# Reading a Minibinder Interface, Mutation by Mutation

The target is MPT63-like domain-containing protein, from Mycobacteriaceae.

Target sequence: MFSQIAKKTAVTATGLVAAGMLAAAPAMADPTVVGFGETEEIQSPGGAIDYTVKNLQPSGHNDGIWYSDVTAKAVSGTPTPNIADFNARAVNSSTFAVMKGNEVDGLPNGPIAQGSQSSGRLYFDVKSGTAPDSVVYRDAGGHDKVVWKR

Starting minibinder, the first template: SLYSEEEIEALRKRLLKIVRFLARQAKEYLRIKREFGDGLPEALERIKRILRKGYKKAKKIYEEYLKAMGSEDSEASQYYRVVAHHVETILEQ

Predicted starting complex, target first:
């Protein structure tokens, strides 16, 4: 705690209220934007995951469902993907959540051993909304981190 | 709605039970196709017959569930719709 007092003393040398100022502002960084099929590394609880997202397309049954293929590779640790962090997005900013309960071919919910990968589909509930053209990963604060687009 | 909460929950349970069953059958179909291609045609056809009968039943339950709920936004509705997509895809083959 003495080091904090010393920093406080340096701050009282006036105008040097550096502690805590704007520290929260860096969370406003722009997302990384890439094309479908490209891989982006995301820091997740438990470790880093390399995600590859591709093949965003309608289901083919005129049922308002779209899907993408996702591969998740554990780069470090034993991270667990959270499919709720993804959404599909249209140019008009409409956002479509991942549909839950896809045990047939969905991305598994379990942790991934380091150096291993997991693959599956994300299904999006578009209904009659504007056709999505991107898939977006958001962090826990709801900020866009990665956008895969055409 | 015309449905009590107890009736809605009973419909939800019936729906999820048959949807989980269909999901397991669809998953097995896809496993066989991945591992053997068309090398096990009798097994693939048996699963398709199971899916046809079960999906017909599931549609009737879903229609009543949806009538009771008034929208397709519940998690059970999403689960049904995803599994229905898989069943329809398989039965078109």
């Amino acid at each position: 705690m003495f080091s904090q007092i010393a920093k406080k003393t340096a701050v009282t040398a006036t105008g040097l209220v550096a502690a805590g100022m704007l520290a929260a502002a860096p969370a406003m960084a722009d997302p990384t934007v890439v094309g479908f099929g490209e891989t982006e590394e995301i820091q997740s609880p438990g470790g880093a995951i390399d995600y590859t997202v591709k093949n965003l397309q309608p289901s083919g049954h005129n049922d308002g469902i779209w899907y993408s293929d996702v591969t998740a590779k554990a780069v470090s640790g034993t991270p667990t993907p959270n499919i709720a962090d993804f959404n599909a997005r249209a140019v008009n900013s409409s956002t479509f959540a991942v549909m839950k309960g896809n045990e047939v071919d969905g991305l598994p919910n379990g942790p991934i051993a380091q150096g291993s990968q997991s693959s599956g589909r994300l299904y999006f509930d578009v209904k009659s909304g504007t056709a999505p053209d991107s898939v977006v990963y958001r962090d826990a604060g709801g900020h866009d981190k990665v956008v895969w687009k055409r | 709605s015309l449905y009590s909460e107890e009736e809605i929950e009973a419909l939800r349970k019936r729906l999820l039970k048959i949807v989980r069953f269909l999901a397991r059958q669809a998953k097995e179909y896809l496993r066989i196709k991945r591992e053997f291609g068309d090398g096990l045609p009798e097994a693939l056809e048996r699963i398709k017959r199971i899916l046809r009968k079960g999906y017909k039943k599931a549609k009737k339950i879903y229609e009543e569930y949806l009538k009771a709920m008034g929208s397709e936004d519940s998690e059970a509705s999403q689960y049904y719709r995803v599994v229905a997509h898989h069943v329809e895809t398989i039965l078109e083959q």

Structures and outcomes alike are computed: each effect on binding reported here comes from scoring a modelled interface, not from an experiment.

## Glu75 to Tyr with Thr89 to Gln

Problem: Both residues sit on the binder's helix 3. In the template, Glu75 just reaches the target's Lys100, and Thr89 just reaches the target's His61. What happens when Glu75 becomes Tyr and Thr89 becomes Gln?

Solution: The mutant is a far poorer predicted binder, so the template stays. Tyr75 does gain packing against Lys100 and Gly101, while Gln89 still only grazes His61. Nearby, binder His85 loses its hydrogen bond to His61, and binder Glu88 loses its packing there. Giving up a negative charge beside Lys100 may hurt, but the two mutations are not separated.

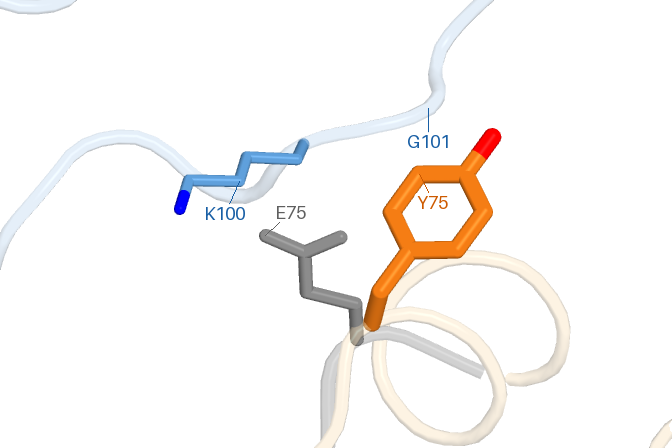
Glu75 to Tyr near target Lys100 and Gly101, with the old side chain gray, the new one orange and the target's residues blue. In every panel, a dashed line is a polar contact in that particular model; the text goes by what most predictions agree on, which may be fewer bonds.

## Tyr79 to Phe with Glu88 to His

Problem: On helix 3, Tyr79 lies against the target's Gly101 and Glu103 and hydrogen-bonds to Glu103. Further along, Glu88 rests on the target's His61. Does the interface gain or lose when Tyr79 becomes Phe and Glu88 becomes His?

Solution: The modelled interaction gets stronger, and both mutations enter the template. Phe79 keeps the packing without the hydrogen bond, and His88 still covers His61. Binder Arg20, on helix 1, now forms a salt bridge with Glu103. That new charge pairing probably helps offset the lost hydrogen bond, though the pair cannot be credited residue by residue.

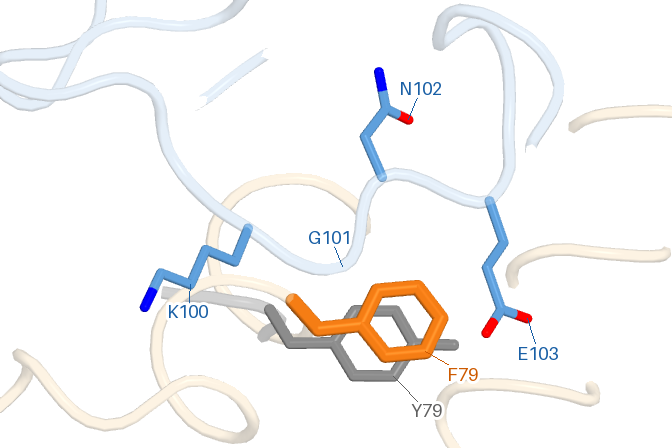
Tyr79 to Phe, shown with target residues Lys100, Gly101, Asn102 and Glu103.

## Phe79 to Tyr with His85 to Phe

Problem: The template now has Phe79, packed on the target's Gly101 and Glu103. Its His85, also on helix 3, packs against Ser59 and Tyr123 and hydrogen-bonds to His61. Suppose Phe79 returns to Tyr while His85 becomes Phe. Which matters more here, polarity or aromatic surface?

Solution: Neither clearly wins, because the mutant is about as good a predicted binder as the template, which stays. Tyr79 regains its hydrogen bond to Glu103, but Arg20 loses its salt bridge there. Phe85 spreads over Ser59, His61, Tyr67 and Tyr123 yet cannot hydrogen-bond through its side chain. The gains and losses plausibly cancel.

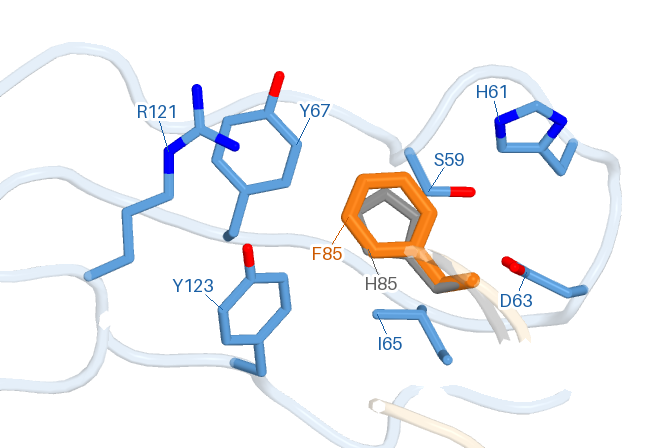
His85 to Phe, shown among target residues including Ser59, His61, Tyr67 and Tyr123.

## Leu2 to Gly

Problem: Leu2 sits in a loop at the start of the binder and has no steady contact with the target. What does trimming it to Gly do?

Solution: Predicted binding is essentially unchanged, and the template is kept. Gly2 makes no steady contact either. A side chain that does not meet the target probably has little direct binding to lose.

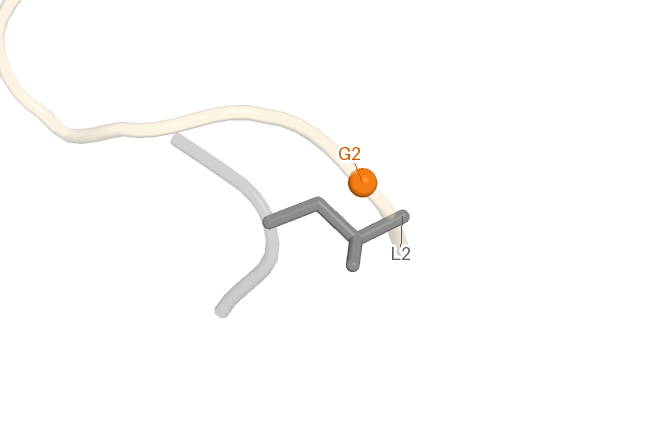
Leu2 to Gly, with no target residue close enough to be drawn.

## Gln78 to Glu with Phe79 to Leu

Problem: On helix 3, the template's Gln78 packs on the target's Met99 and hydrogen-bonds to the backbone of Lys100. Its neighbor Phe79 covers Gly101 and Glu103. Can Glu78 and Leu79 do the same jobs?

Solution: The modelled interaction gets much weaker, so neither mutation is kept. Glu78 holds the hydrogen bond to Lys100's backbone but loses Met99, and Leu79 keeps only Gly101. Binder Asp73 also loses its salt bridge with the target's Lys127, and Glu75 its packing on Lys100; His86 gains packing on Tyr123. The reduced packing likely contributes, but the pair hides each mutation's share.

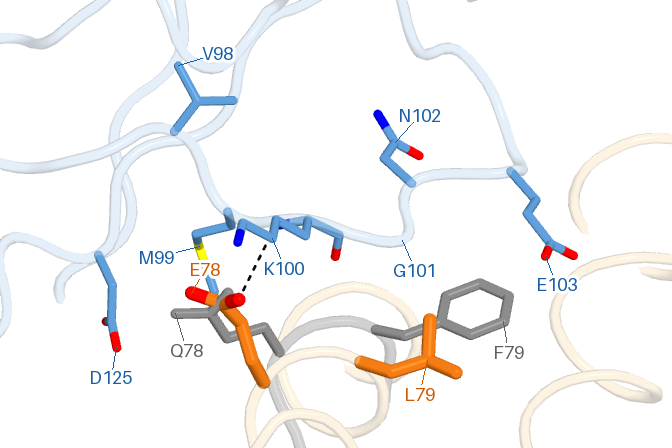
Gln78 to Glu and Phe79 to Leu, near target residues including Met99, Lys100, Gly101 and Glu103.

## Gln78 to Asn with Phe79 to Tyr

Problem: The same two template residues change differently: Gln78, on Met99 and the backbone of Lys100, becomes Asn, and Phe79, on Gly101 and Glu103, becomes Tyr. Asn keeps the amide but is shorter. Is that close enough?

Solution: This mutant is a far poorer predicted binder, and the template stands. Asn78 still packs on Met99 but loses the hydrogen bond to Lys100's backbone. Tyr79 adds one to Glu103, and binder Arg81 gains contacts with the target's Asp63 and Ile65, while Glu75 leaves Lys100. Asn's shorter side chain may be the problem, although this pair alone cannot prove it.

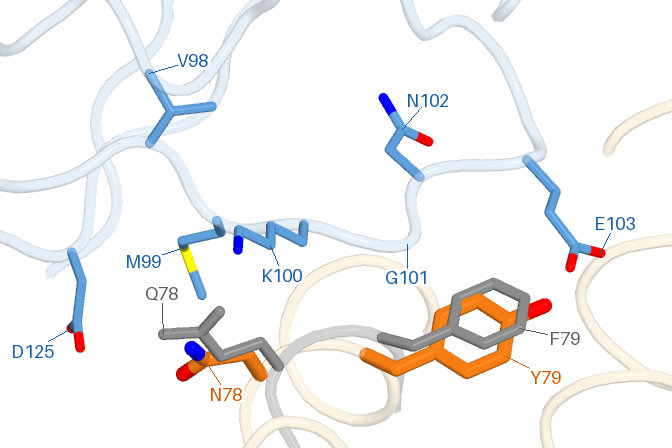
Phe79 to Tyr and Gln78 to Asn, near target residues including Met99, Lys100, Gly101 and Glu103.

## Phe79 to Tyr with Glu92 to Lys

Problem: Phe79 again packs on the target's Gly101 and Glu103 in the template. Near the end of helix 3, Glu92 hydrogen-bonds to the target's His61. What follows if Phe79 becomes Tyr and Glu92 becomes Lys?

Solution: The result is a poorer predicted binder, and the template does not change. Tyr79 gains a hydrogen bond to Glu103, but Arg20's salt bridge with that residue disappears. Lys92 only skims His61. Reversing the charge at position 92 may contribute, with the share of each mutation unknown.

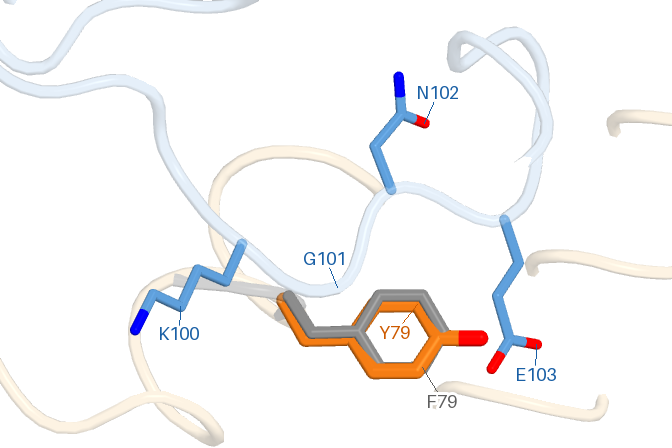
Phe79 to Tyr, shown with target residues Lys100, Gly101, Asn102 and Glu103.

## Ala23 to Leu with His88 to Tyr

Problem: Ala23, on helix 1, lightly meets the target's Glu103 and Val104. His88, on helix 3, packs on the target's His61. Would larger side chains, Leu23 and Tyr88, improve the fit?

Solution: Predicted binding drops sharply, so the template keeps Ala23 and His88. Leu23 does pack on Glu103, and Tyr88 still covers His61. Around them, Lys27 replaces Arg20 as the salt-bridge partner of Glu103, Ala26 loses Val104 and Glu75 loses Lys100. Gln78 and Arg81 pick up hydrogen bonds to Asp125 and the backbone of Asp63. Added bulk may disturb the neighboring contacts, but which mutation is responsible stays open.

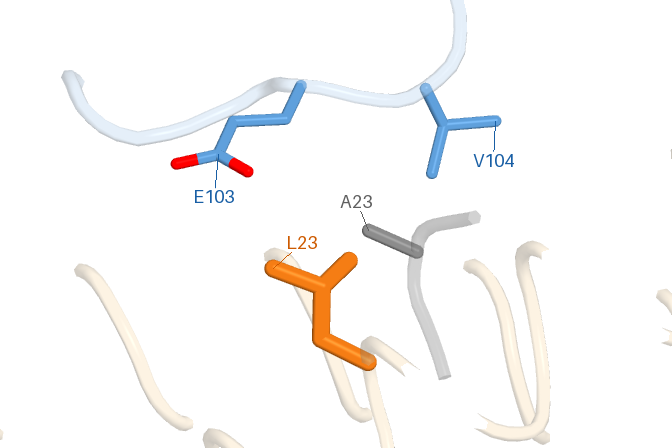
Ala23 to Leu, shown with target residues Glu103 and Val104.

## Asp73 to Glu with Gln78 to Ala

Problem: In the loop before helix 3, the template's Asp73 has a salt bridge with the target's Lys127 but lies near the like-charged Asp125. Gln78 still serves Met99 and the backbone of Lys100. What do Glu73 and Ala78 change?

Solution: The modelled interaction becomes far weaker, and the template is retained. Glu73 keeps the salt bridge and adds packing on Lys127, with Asp125 still close. Ala78 only grazes Met99 and loses the hydrogen bond. Arg81 shifts its packing from Met99 to Ile65. Ala is small and nonpolar, so it probably cannot replace Gln's contacts, though Glu73 changes alongside it.

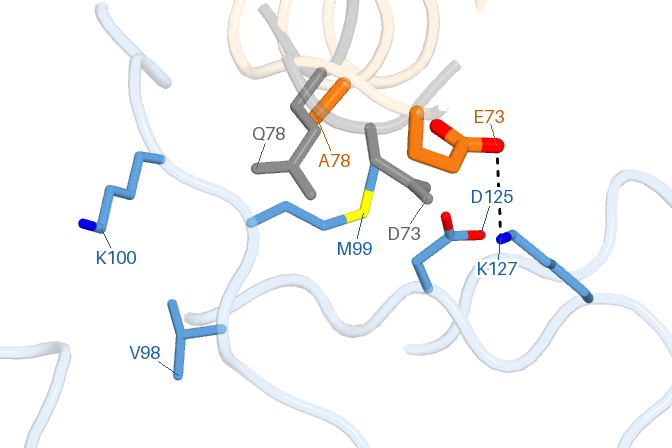
Asp73 to Glu and Gln78 to Ala, near target residues including Met99, Lys100, Asp125 and Lys127.

## Lys27 to Arg with Glu92 to Gln

Problem: Lys27, on helix 1, lightly touches the target's Glu103 and Val104, while Glu92 hydrogen-bonds to His61. Arg27 keeps the positive charge; Gln92 removes the negative one. Does either difference register?

Solution: Not visibly: the mutant matches the template as a predicted binder, and the template remains. Arg27 packs on Val104, whereas Gln92 loses the hydrogen bond and only grazes His61. The larger Arg may make up for that loss.

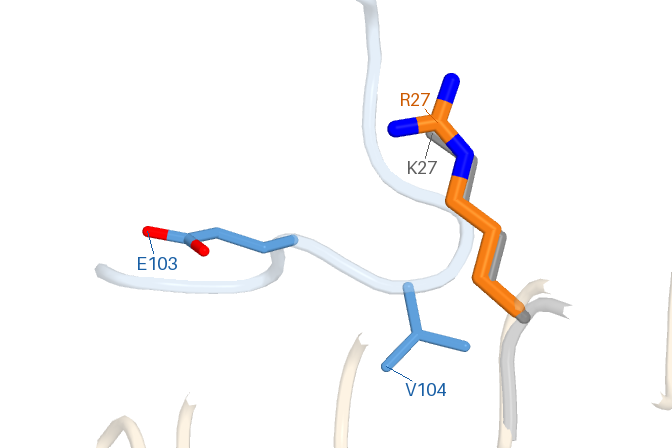
Lys27 to Arg, shown with target residues Glu103 and Val104.

## Asp73 to Gly with Phe79 to Glu

Problem: Asp73 pairs with the target's Lys127 and sits near Asp125. Phe79 packs on Gly101 and Glu103. What if Asp73 loses its side chain by becoming Gly, and Phe79 becomes a charged Glu?

Solution: Predicted binding holds roughly level, and the template carries on unchanged. Gly73 merely brushes Lys127. Glu79 packs on Lys100 and Gly101 but places a like charge near Glu103, and Arg20's salt bridge is lost. The contacts do not explain why these losses cost so little.

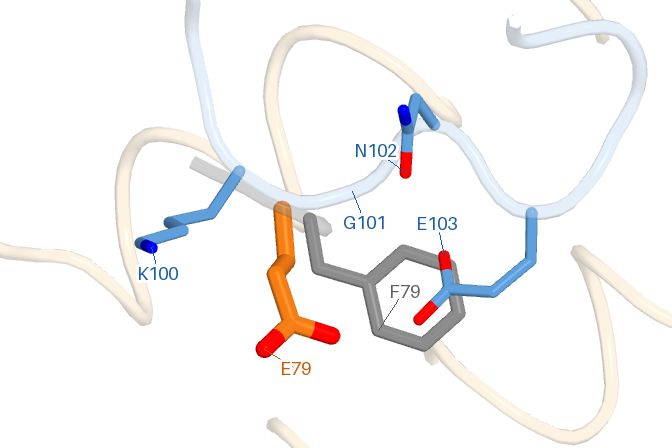
Phe79 to Glu, shown with target residues Lys100, Gly101, Asn102 and Glu103.

## Arg81 to Tyr

Problem: On helix 3, Arg81 packs on the target's Met99 and forms a salt bridge with Asp125, despite the like charge of nearby Lys127. Can an aromatic Tyr take its place?

Solution: As a lone mutation, it gives a far poorer predicted binder, so Arg81 stays in the template. Tyr81 just touches Met99, and the salt bridge with Asp125 is gone. Gln78 also loses Met99, and Asp73 loses Lys127. Tyr has no positive charge to pair with Asp125, which likely matters most.

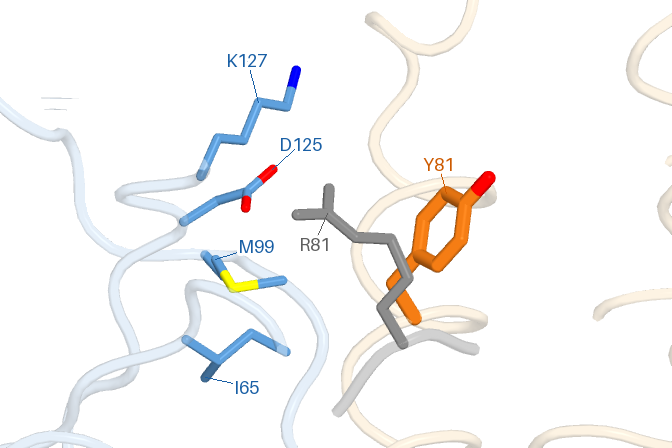
Arg81 to Tyr, shown with target residues Ile65, Met99, Asp125 and Lys127.

## Val83 to Leu with His86 to Ala

Problem: Val83 lightly touches the target's Val104. On the same helix, His86 packs on Val104 and Asp105 and hydrogen-bonds to Asp105 and Tyr123. How much depends on these polar contacts when Val83 becomes Leu and His86 becomes Ala?

Solution: Little overall, since the mutant and the template are near equals in predicted binding; the template is kept. Leu83 touches Val104 as lightly as before. Ala86 keeps its packing there but loses both hydrogen bonds, while His85 gains packing on Tyr67. Why the loss is tolerated is not clear from the contacts.

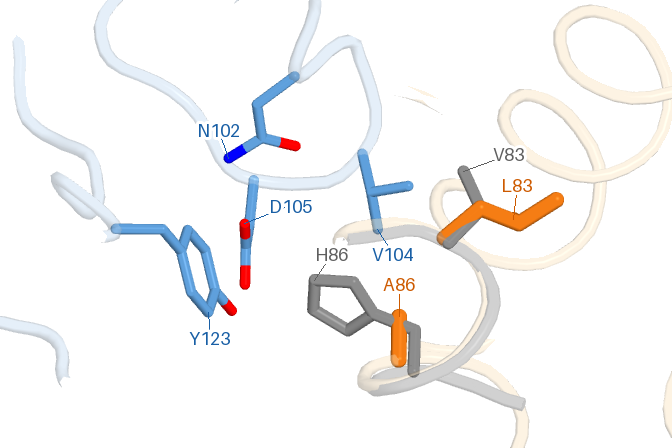
His86 to Ala and Val83 to Leu, near target residues Asn102, Val104, Asp105 and Tyr123.

## Val82 to Ile

Problem: Val82, on helix 3, packs on the target's Met99, Asn102 and Tyr123. Ile is also hydrophobic, but slightly larger. Does the extra size help or crowd?

Solution: It helps: the mutant is a better predicted binder, and Ile82 joins Phe79 and His88 in the template. Ile82 meets the same three residues. Glu75 adds packing on Gly101, while Ala26 loses Val104. The extra hydrophobic surface probably fills this patch better.

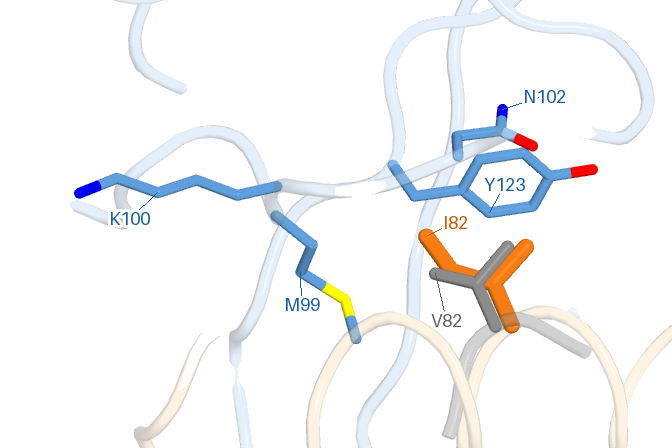
Val82 to Ile, shown with target residues Met99, Lys100, Asn102 and Tyr123.

## Arg81 to Tyr, a second time

Problem: Arg81 in the current template still packs on the target's Met99 and pairs with Asp125. With Ile82 now beside it, does changing Arg81 to Tyr have a different effect?

Solution: No, the modelled interaction again gets far weaker, and the template keeps Arg81. Tyr81 just touches Met99, without the salt bridge to Asp125. Glu75 trades its Gly101 packing for a salt bridge with Lys100, and His88 loses His61. Losing Arg's positive charge remains the likeliest reason.

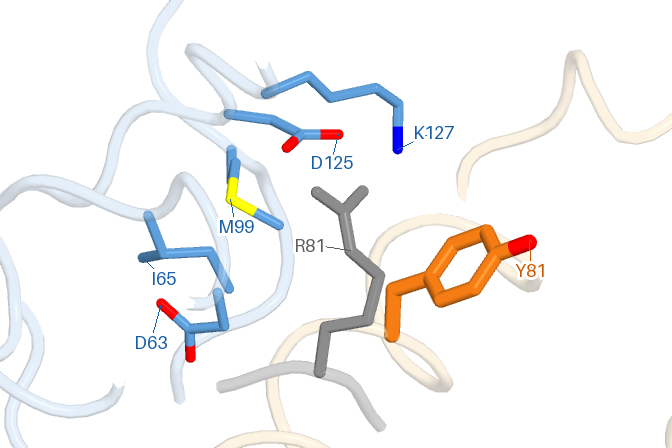
Arg81 to Tyr, near target residues including Ile65, Met99, Asp125 and Lys127.

## The final design

The last template is the overall best. It differs from the start by Tyr79 to Phe, Glu88 to His and Val82 to Ile, and it is a far better predicted binder.

Final minibinder: SLYSEEEIEALRKRLLKIVRFLARQAKEYLRIKREFGDGLPEALERIKRILRKGYKKAKKIYEEYLKAMGSEDSEASQFYRIVAHHVHTILEQ

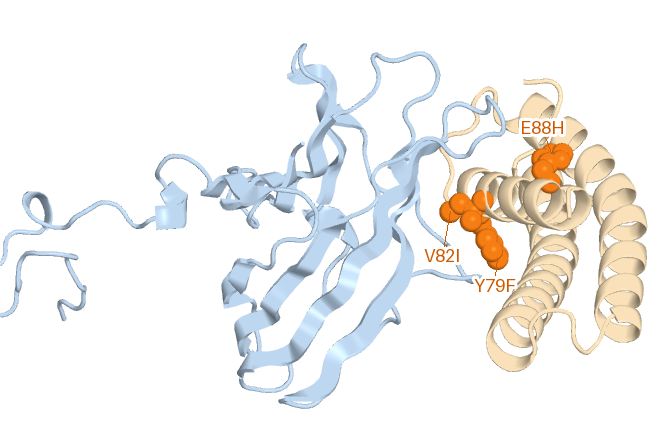
The whole final complex, with the target pale blue, the binder pale orange and the side chains that differ from the start as orange spheres.

## What this target wants from a binder

The predictions favor a helix 3 that combines charge, polarity and hydrophobic packing. The firmest lesson is position 81: keep a positively charged Arg for the target's Asp125, since Tyr alone fails in the model on two templates. At 82, the predictions favor Ile over Val against Met99, Asn102 and Tyr123.

At 78, they favor Gln, long enough to pack on Met99 and polar enough to reach the backbone of Lys100. Glu, Asn and Ala all coincide with large losses, though always beside another mutation.

Other lessons are looser. Phe79 and His88 arrive together in a better design, so neither earns sole credit; Tyr or Glu at 79 can also accompany a level result. Glu at 75 and a small Ala at 23 look sensible to keep, and a positive charge at 92 looks worth avoiding, but each rests on a paired mutant. Positions 2, 27 and 86 look more forgiving in the changes modelled, with only position 2 tested alone.